The target is the HTH-type transcriptional repressor AllR from Gammaproteobacteria.

Target sequence: MSATDIKKPRGRPRQTAIESAPAKALDKGLSALRRIAESDGISLNDLSLDLEMPLATLHRLLLTLESHGFVRQSKSDATWSIGIEAFRVGSAFPRAAKLLSIARPVLKDLALKTGETANLGVIDQSEVIFIAQHETHHAIRAFFRPGSRSSWHSSGIGKVIVAFSDPLDQRSQLEKAPFEQFTQHTLVQVDELIQELKRIRNVGYAFDQEERFIGMRCIGAPVFNSNNQVVAGISISGPVARMSDDLIVQLGQETARHGEEISKQLGAGADH

Starting nanobody, numbered sequentially along the chain: EVQLVESGGGLVQAGGSLRLSCVASGITIGNHFMAWYRQPPGNERDWVATIWFKRTWYADSVKGRFTVSRDNAKNTLYLQMNSLEPEDTATYYCWDELHDIWGQGTLVTVSS

Backbone model:
Amino acid sequence: MSATDIKKPRGRPRQTAIESAPAKALDKGLSALRRIAESDGISLNDLSLDLEMPLATLHRLLLTLESHGFVRQSKSDATWSIGIEAFRVGSAFPRAAKLLSIARPVLKDLALKTGETANLGVIDQSEVIFIAQHETHHAIRAFFRPGSRSSWHSSGIGKVIVAFSDPLDQRSQLEKAPFEQFTQHTLVQVDELIQELKRIRNVGYAFDQEERFIGMRCIGAPVFNSNNQVVAGISISGPVARMSDDLIVQLGQETARHGEEISKQLGAGADH
Amino acid sequence: EVQLVESGGGLVQAGGSLRLSCVASGITIGNHFMAWYRQPPGNERDWVATIWFKRTWYADSVKGRFTVSRDNAKNTLYLQMNSLEPEDTATYYCWDELHDIWGQGTLVTVSS
């Protein structure tokens, strides 16, 4: 376990309150917005089935979202997609803007040096959200899908972020068992995940050994802010054939070096 | 045999300084997580500082006064303690996460 596991801080411990949705209509609207973001256009019918929500209720929510520019309906096939207001509102998130401006050149350099798609991701609750990508030129490649979410336990970015998170956050993530098995390689037992997080802290990078998709590998490394808190992960992803066993240590070290470059520009100091 | 041995503790007046050493034998101190903890008399063991590669973390109570470092050539972890306060009185332990081993501890007493 990490350095802070031995003693809880003194003071009034605060139990994590799982807040119910005090405005149910807003909760449903936001769920619809997120589901639309994960699609390449989705019909009202399919969205209703996915969310288990009555068509009339969902349609009213979509009309409200559309009136504010958060979604739009295609006139040609009646599918719903994300509108420009969602981009504009999201652009006000200042930490993401600074992080992205620093990270984009580093992702490009990492992709050029390794020949693989480079990614930047953050964790939200228990899921990795990919927020930037520089694709490799190869036909067979990893790709970025806006709004994509992935469980942390099967992701190089997710595993590395959790490995460097504070002990209470790390414990919280581990207590969210059961963990879904995506492949025969997915680590789904808490004991396995604890040992994996320890390995990651030892070498400084995480290795996704076909744990999300057979035939694909990912290597993730941490990105720290000026307070030395992990705030993101940088990664490369590619097919097993190119990311062969011989190269993993070298690719891991290269990925970690690029994560360190982003961290330095964010003001993280090894030497302060 | 694999062990960590702390040294450098002792009696010091408030405002003084001490440098603790933790020498590893049977293993190599590398880049992995290592930490200093302390146990005040009659209390539980408290986290003090952590080092990983060249990054360091400190408990709020010691931030700005204590510095953790390591010297791979000497296979030694250090804790430089400045501006010592009576509340810093404790037995100080080093910990190596990779090997899950603790040192025996070294006593620091800060008199007012």

Every structure and effect described here is a computed prediction, not a measurement.

What does L98→T do in the nanobody's CDR3, where leucine rests against the target's N202?

Result: The candidate ranks lower than the starting design, and its placement on the target is uncertain. Threonine is shorter and more polar, so it may cover N202 less well.

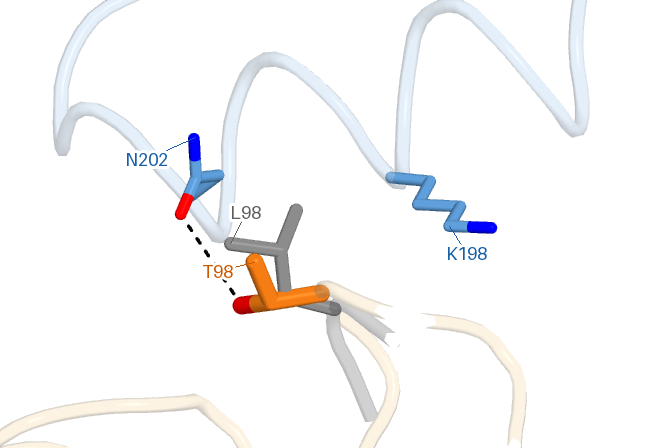
L98→T beside target K198 and N202, with the old side chain gray, the new one orange and target residues blue. These views use one predicted model apiece and draw its polar contacts as dashes; some don't hold up in repeat predictions, and the text doesn't count them.

How does R55→T fare in CDR2? This arginine lies against target F224, hydrogen-bonds to N228 and forms a salt bridge with E260.

Result: It is predicted to diminish binding sharply, leaving no reliable pose. Threonine probably lacks both the reach and the charge to replace those interactions.

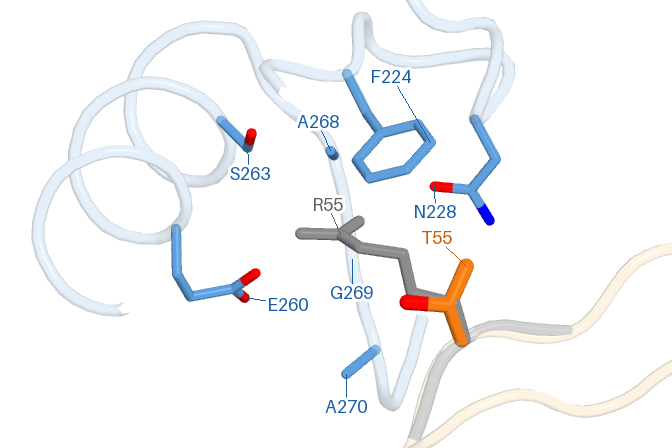
R55→T, overlaid on the earlier pose, near target F224, N228 and E260.

What about K54→L, at a CDR2 lysine that only grazes target D271?

Result: The candidate comes out far behind in the prediction, with no dependable placement. So faint a contact hardly explains this, though a positive charge near the acidic D271 may matter.

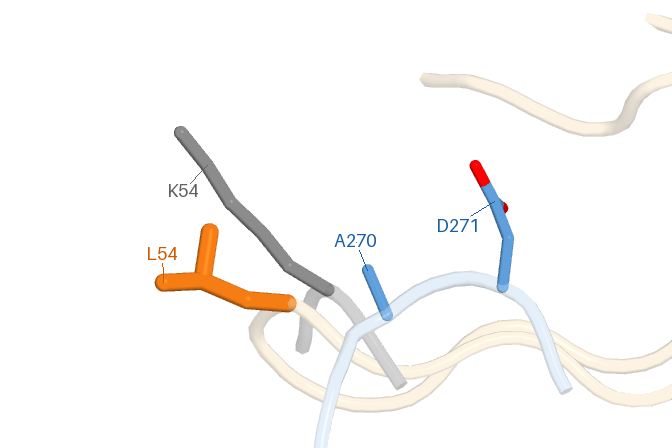
K54→L beside target A270 and D271.

And K54→W, which puts a large aromatic group in place of that lysine near target D271?

Result: This ranks far lower too, without a settled pose. Two differently shaped hydrophobic residues fare alike, which suggests that losing the charge is the shared problem.

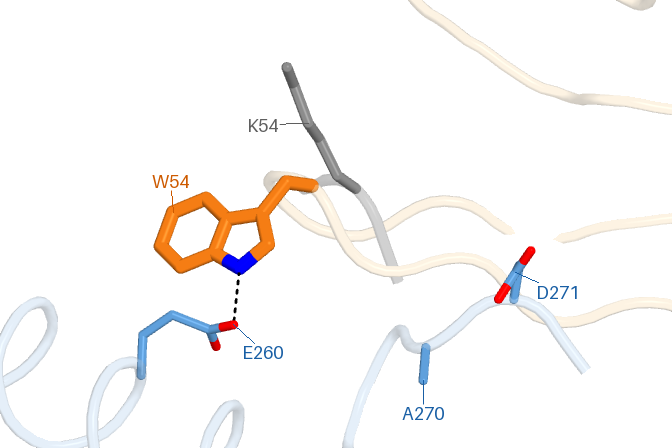
K54→W near target E260, A270 and D271.

What happens when F33→L is paired with W52→Y? In CDR1, F33 contacts target F164 and R201. In CDR2, W52 sits against target F164, G204 and F224 and hydrogen-bonds to the backbone of R201.

Result: The pair is predicted to be very harmful, and the pose becomes uncertain. Both substitutions shrink side chains that meet F164, possibly loosening an aromatic cluster, but their effects cannot be separated.

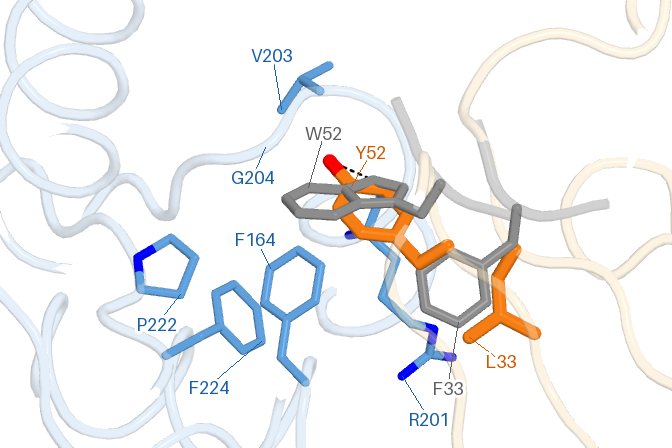
F33→L and W52→Y around target F164, R201, G204 and F224.

How does W52→Y do alongside N31→D instead? The tryptophan touches the target's aromatic patch, while N31 in CDR1 has no consistent partner.

Result: The candidate ranks far lower and cannot be placed reliably. W52→Y is the common suspect, since tyrosine offers less surface and lacks the indole NH, but it is never tested alone.

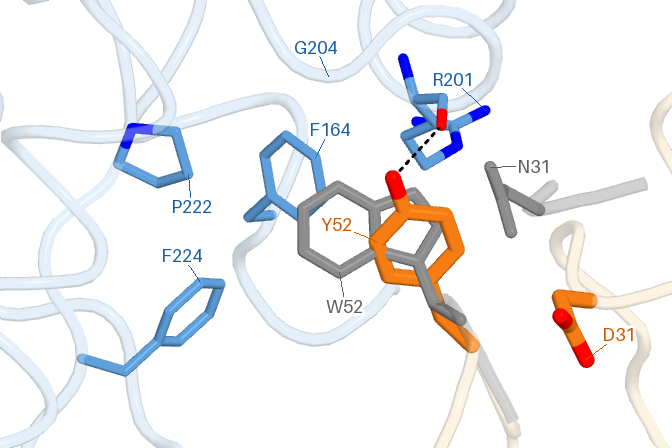
N31→D and W52→Y, with target F164, R201, G204 and F224.

What comes of combining R55→S with L98→V? R55 engages target F224, N228 and E260, and L98 touches target N202.

Result: Predicted binding is greatly diminished, with no trustworthy pose. Either substitution could be responsible, as shortening each side chain separately was already unfavorable. The starting design remains the current lead.

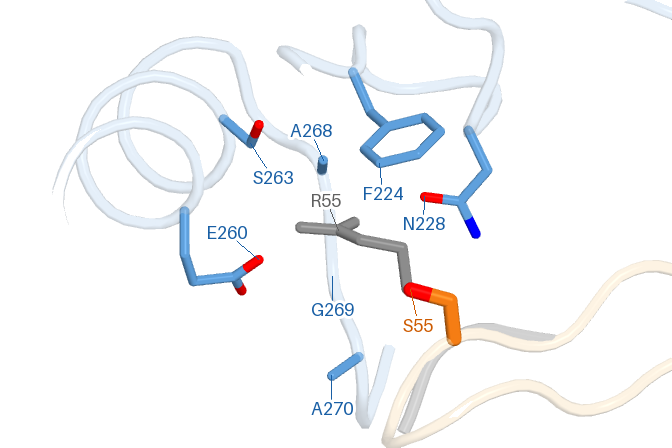
R55→S, overlaid on the earlier pose, near target F224, N228 and E260.

What is the effect of F33→Y together with F53→R? F33 lies against target F164 and R201, while F53 in CDR2 just brushes target N202, V203 and G204.

Result: The candidate ranks higher and becomes the current lead. Y33 keeps the contact with R201 but not F164, and R53 reaches D271. The nanobody's framework W47 now meets target D166, while L98 leaves N202. Arginine may suit the acidic neighborhood, though neither substitution can take sole credit.

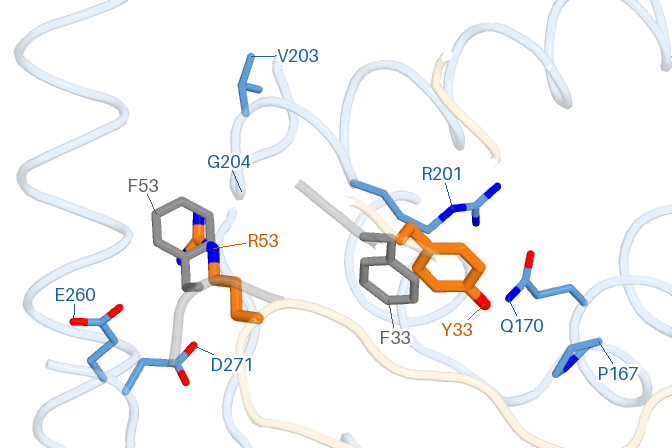
F33→Y and F53→R, with target residues including R201, V203 and D271.

What does K54→R change? In the current lead, the lysine contacts target D271 and makes a backbone hydrogen bond to it.

Result: The substitution is predicted to be harmless, with about the same rank, and is not kept. R54 only skims target H272, and R53 loses its contact with D271. This tolerance fits the idea that charge matters more at position 54 than any particular contact.

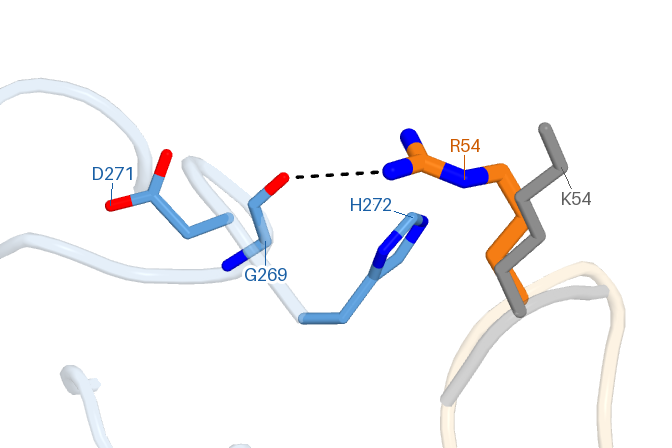
K54→R near target G269, D271 and H272.

How does E97→D play out in CDR3? The glutamate lies along target K198 and R201 and forms a salt bridge with R201.

Result: It is predicted to boost binding, and the candidate takes over as the current lead. D97 retains only the salt bridge. Elsewhere, L98 returns to N202 and R53 leaves D271. The shorter acid may hold the charge pair with less flexibility while letting its neighbor settle.

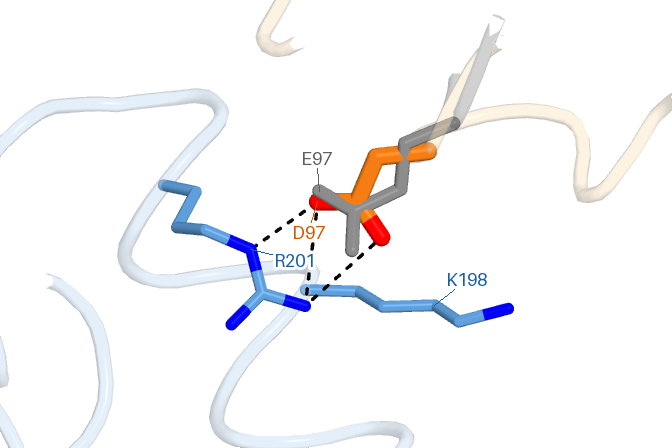
E97→D beside target K198 and R201.

What if Y33→P and L98→K are made together? The tyrosine rests on target R201 and the leucine on target N202.

Result: The candidate falls far behind in the prediction, with no clear pose. Proline removes the aromatic ring and constrains the backbone, while lysine adds positive charge near target K198 and R201. Either could account for the drop.

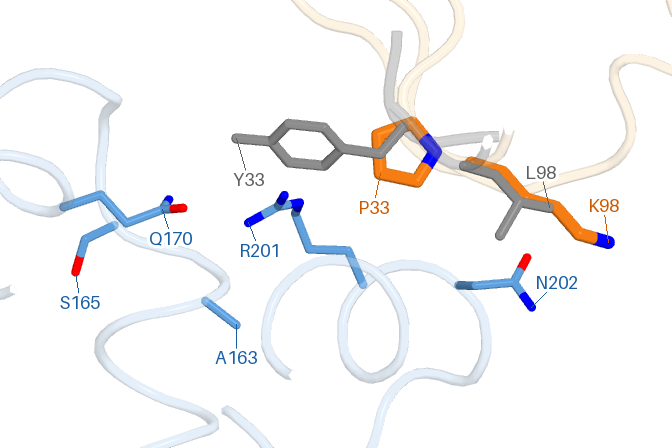
Y33→P and L98→K near target R201 and N202.

How does D97→Q compare, replacing the aspartate that pairs with target R201 with a neutral amide?

Result: It ranks lower. Q97 contacts target K198 and R201 and hydrogen-bonds to R201 and N202, but it cannot form a salt bridge. The added contacts apparently do not make up for the missing charge.

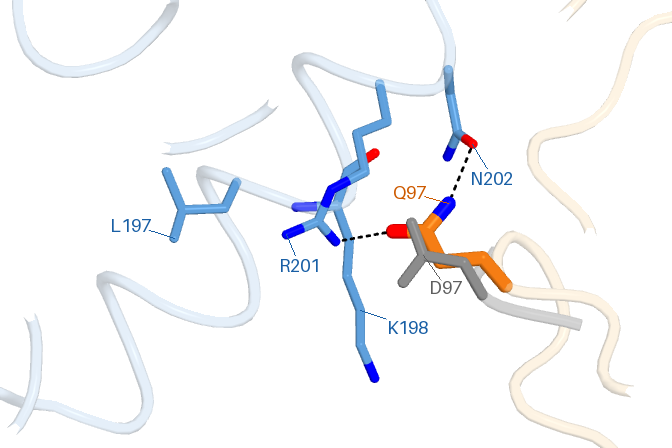
D97→Q among target L197, K198, R201 and N202.

What follows from W57→F in CDR2? The tryptophan sits against target F224 and N228 and hydrogen-bonds to the N228 backbone.

Result: The substitution is predicted to be helpful and joins the current lead. F57 keeps both packing contacts and gives up the hydrogen bond. The smaller ring may fit more comfortably, although the contacts alone do not explain the gain.

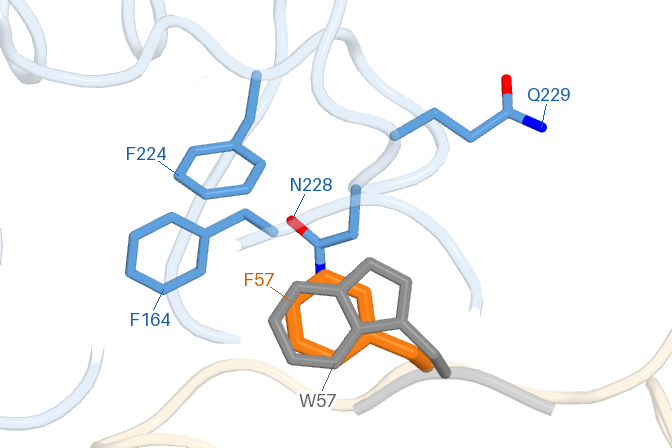
W57→F near target F164, F224, N228 and Q229.

What does Y33→F do, returning the ring that lies on target R201 to its original form?

Result: The candidate comes out behind in the prediction. F33 touches both F164 and R201, R53 forms a salt bridge with D271, and R55 hydrogen-bonds to the target's G269 backbone. However, W52 loses G204, and R53 loses a hydrogen bond to the target's V203 backbone. This comparison isolates a preference for tyrosine, perhaps because its hydroxyl favors a better seating of CDR2.

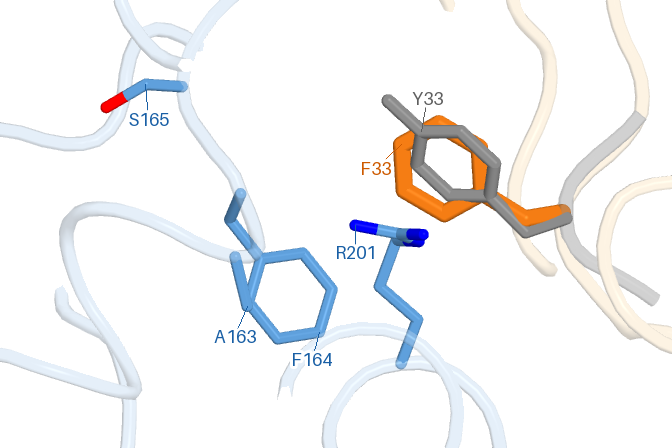
Y33→F beside target A163, F164, S165 and R201.

How does D97→Q behave with F57 in place? Here the aspartate both lies against target R201 and forms a salt bridge with it.

Result: Again it ranks lower. Q97 contacts K198 and R201 and hydrogen-bonds to R201, N202 and the K198 backbone, but the pose shifts and L98 comes away from N202. In both backgrounds, the negative charge seems more valuable than extra hydrogen bonds.

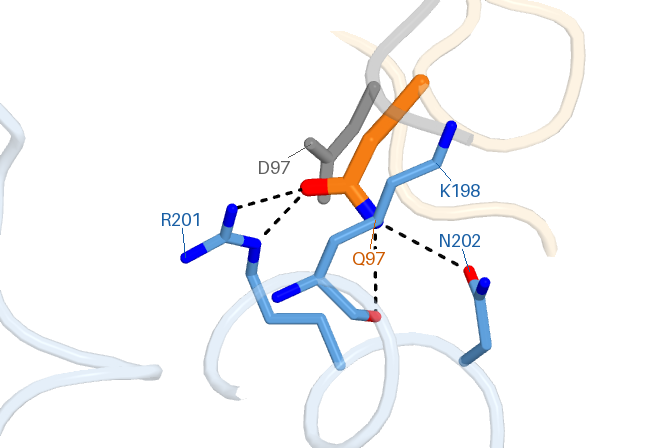
D97→Q with target K198, R201 and N202.

What about Y33→V, which trades the ring against target R201 for a small branched side chain?

Result: It is predicted to be very harmful, even though V33 still touches R201. Valine probably cannot match the broad face that an aromatic ring presents to arginine.

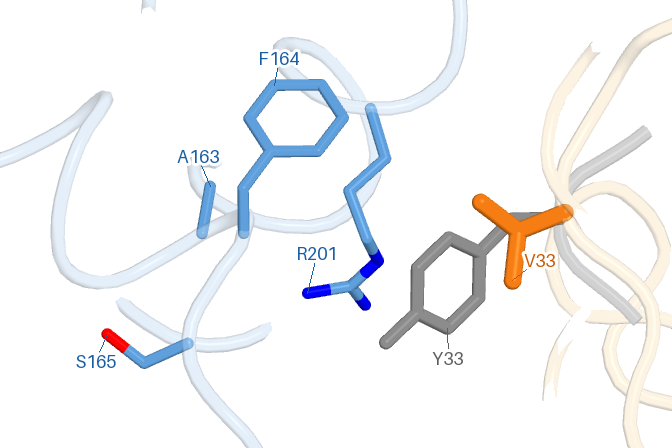
Y33→V near target A163, F164, S165 and R201.

The best design carries F33→Y, F53→R, W57→F and E97→D. It ranks far higher than the start, and its interface is predicted with confidence.

Final sequence: EVQLVESGGGLVQAGGSLRLSCVASGITIGNHYMAWYRQPPGNERDWVATIWRKRTFYADSVKGRFTVSRDNAKNTLYLQMNSLEPEDTATYYCWDDLHDIWGQGTLVTVSS

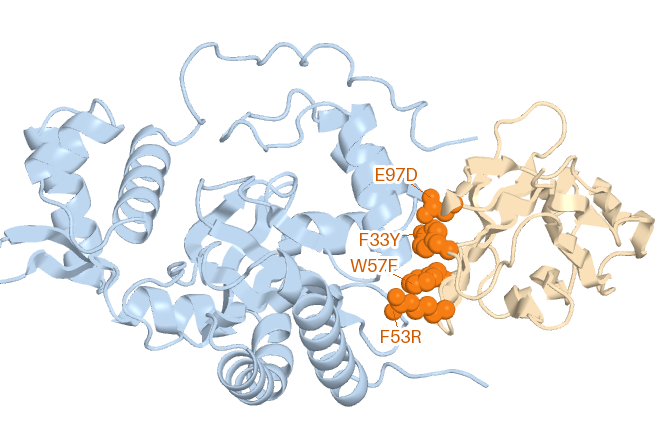
The final complex, with the target pale blue, the nanobody pale orange and the side chains that differ from the start as orange spheres.

The predictions favor a binder that surrounds target R201. That means an aromatic ring at nanobody position 33, preferably tyrosine, and an acid at 97, preferably aspartate. Next door, leucine at 98 covers target N202.

In CDR2, they favor keeping W52 against target F164, G204 and F224, though it was only ever replaced in paired substitutions. R55 and F57 meet target F224 and N228, with the T56 backbone adding a hydrogen bond to N228. Position 54 appears to want lysine or arginine. R53 hydrogen-bonds to the target's V203 backbone, but its own contribution is untested. From the framework, W47 contacts target D166 and P167, and W102 contacts target M1.

The predictions argue against a small side chain at 33, hydrophobic residues at 54, shortening 55 or 98, and neutralizing 97. Extra contacts alone are a poor guide on this target, where charge and fit appear to matter more.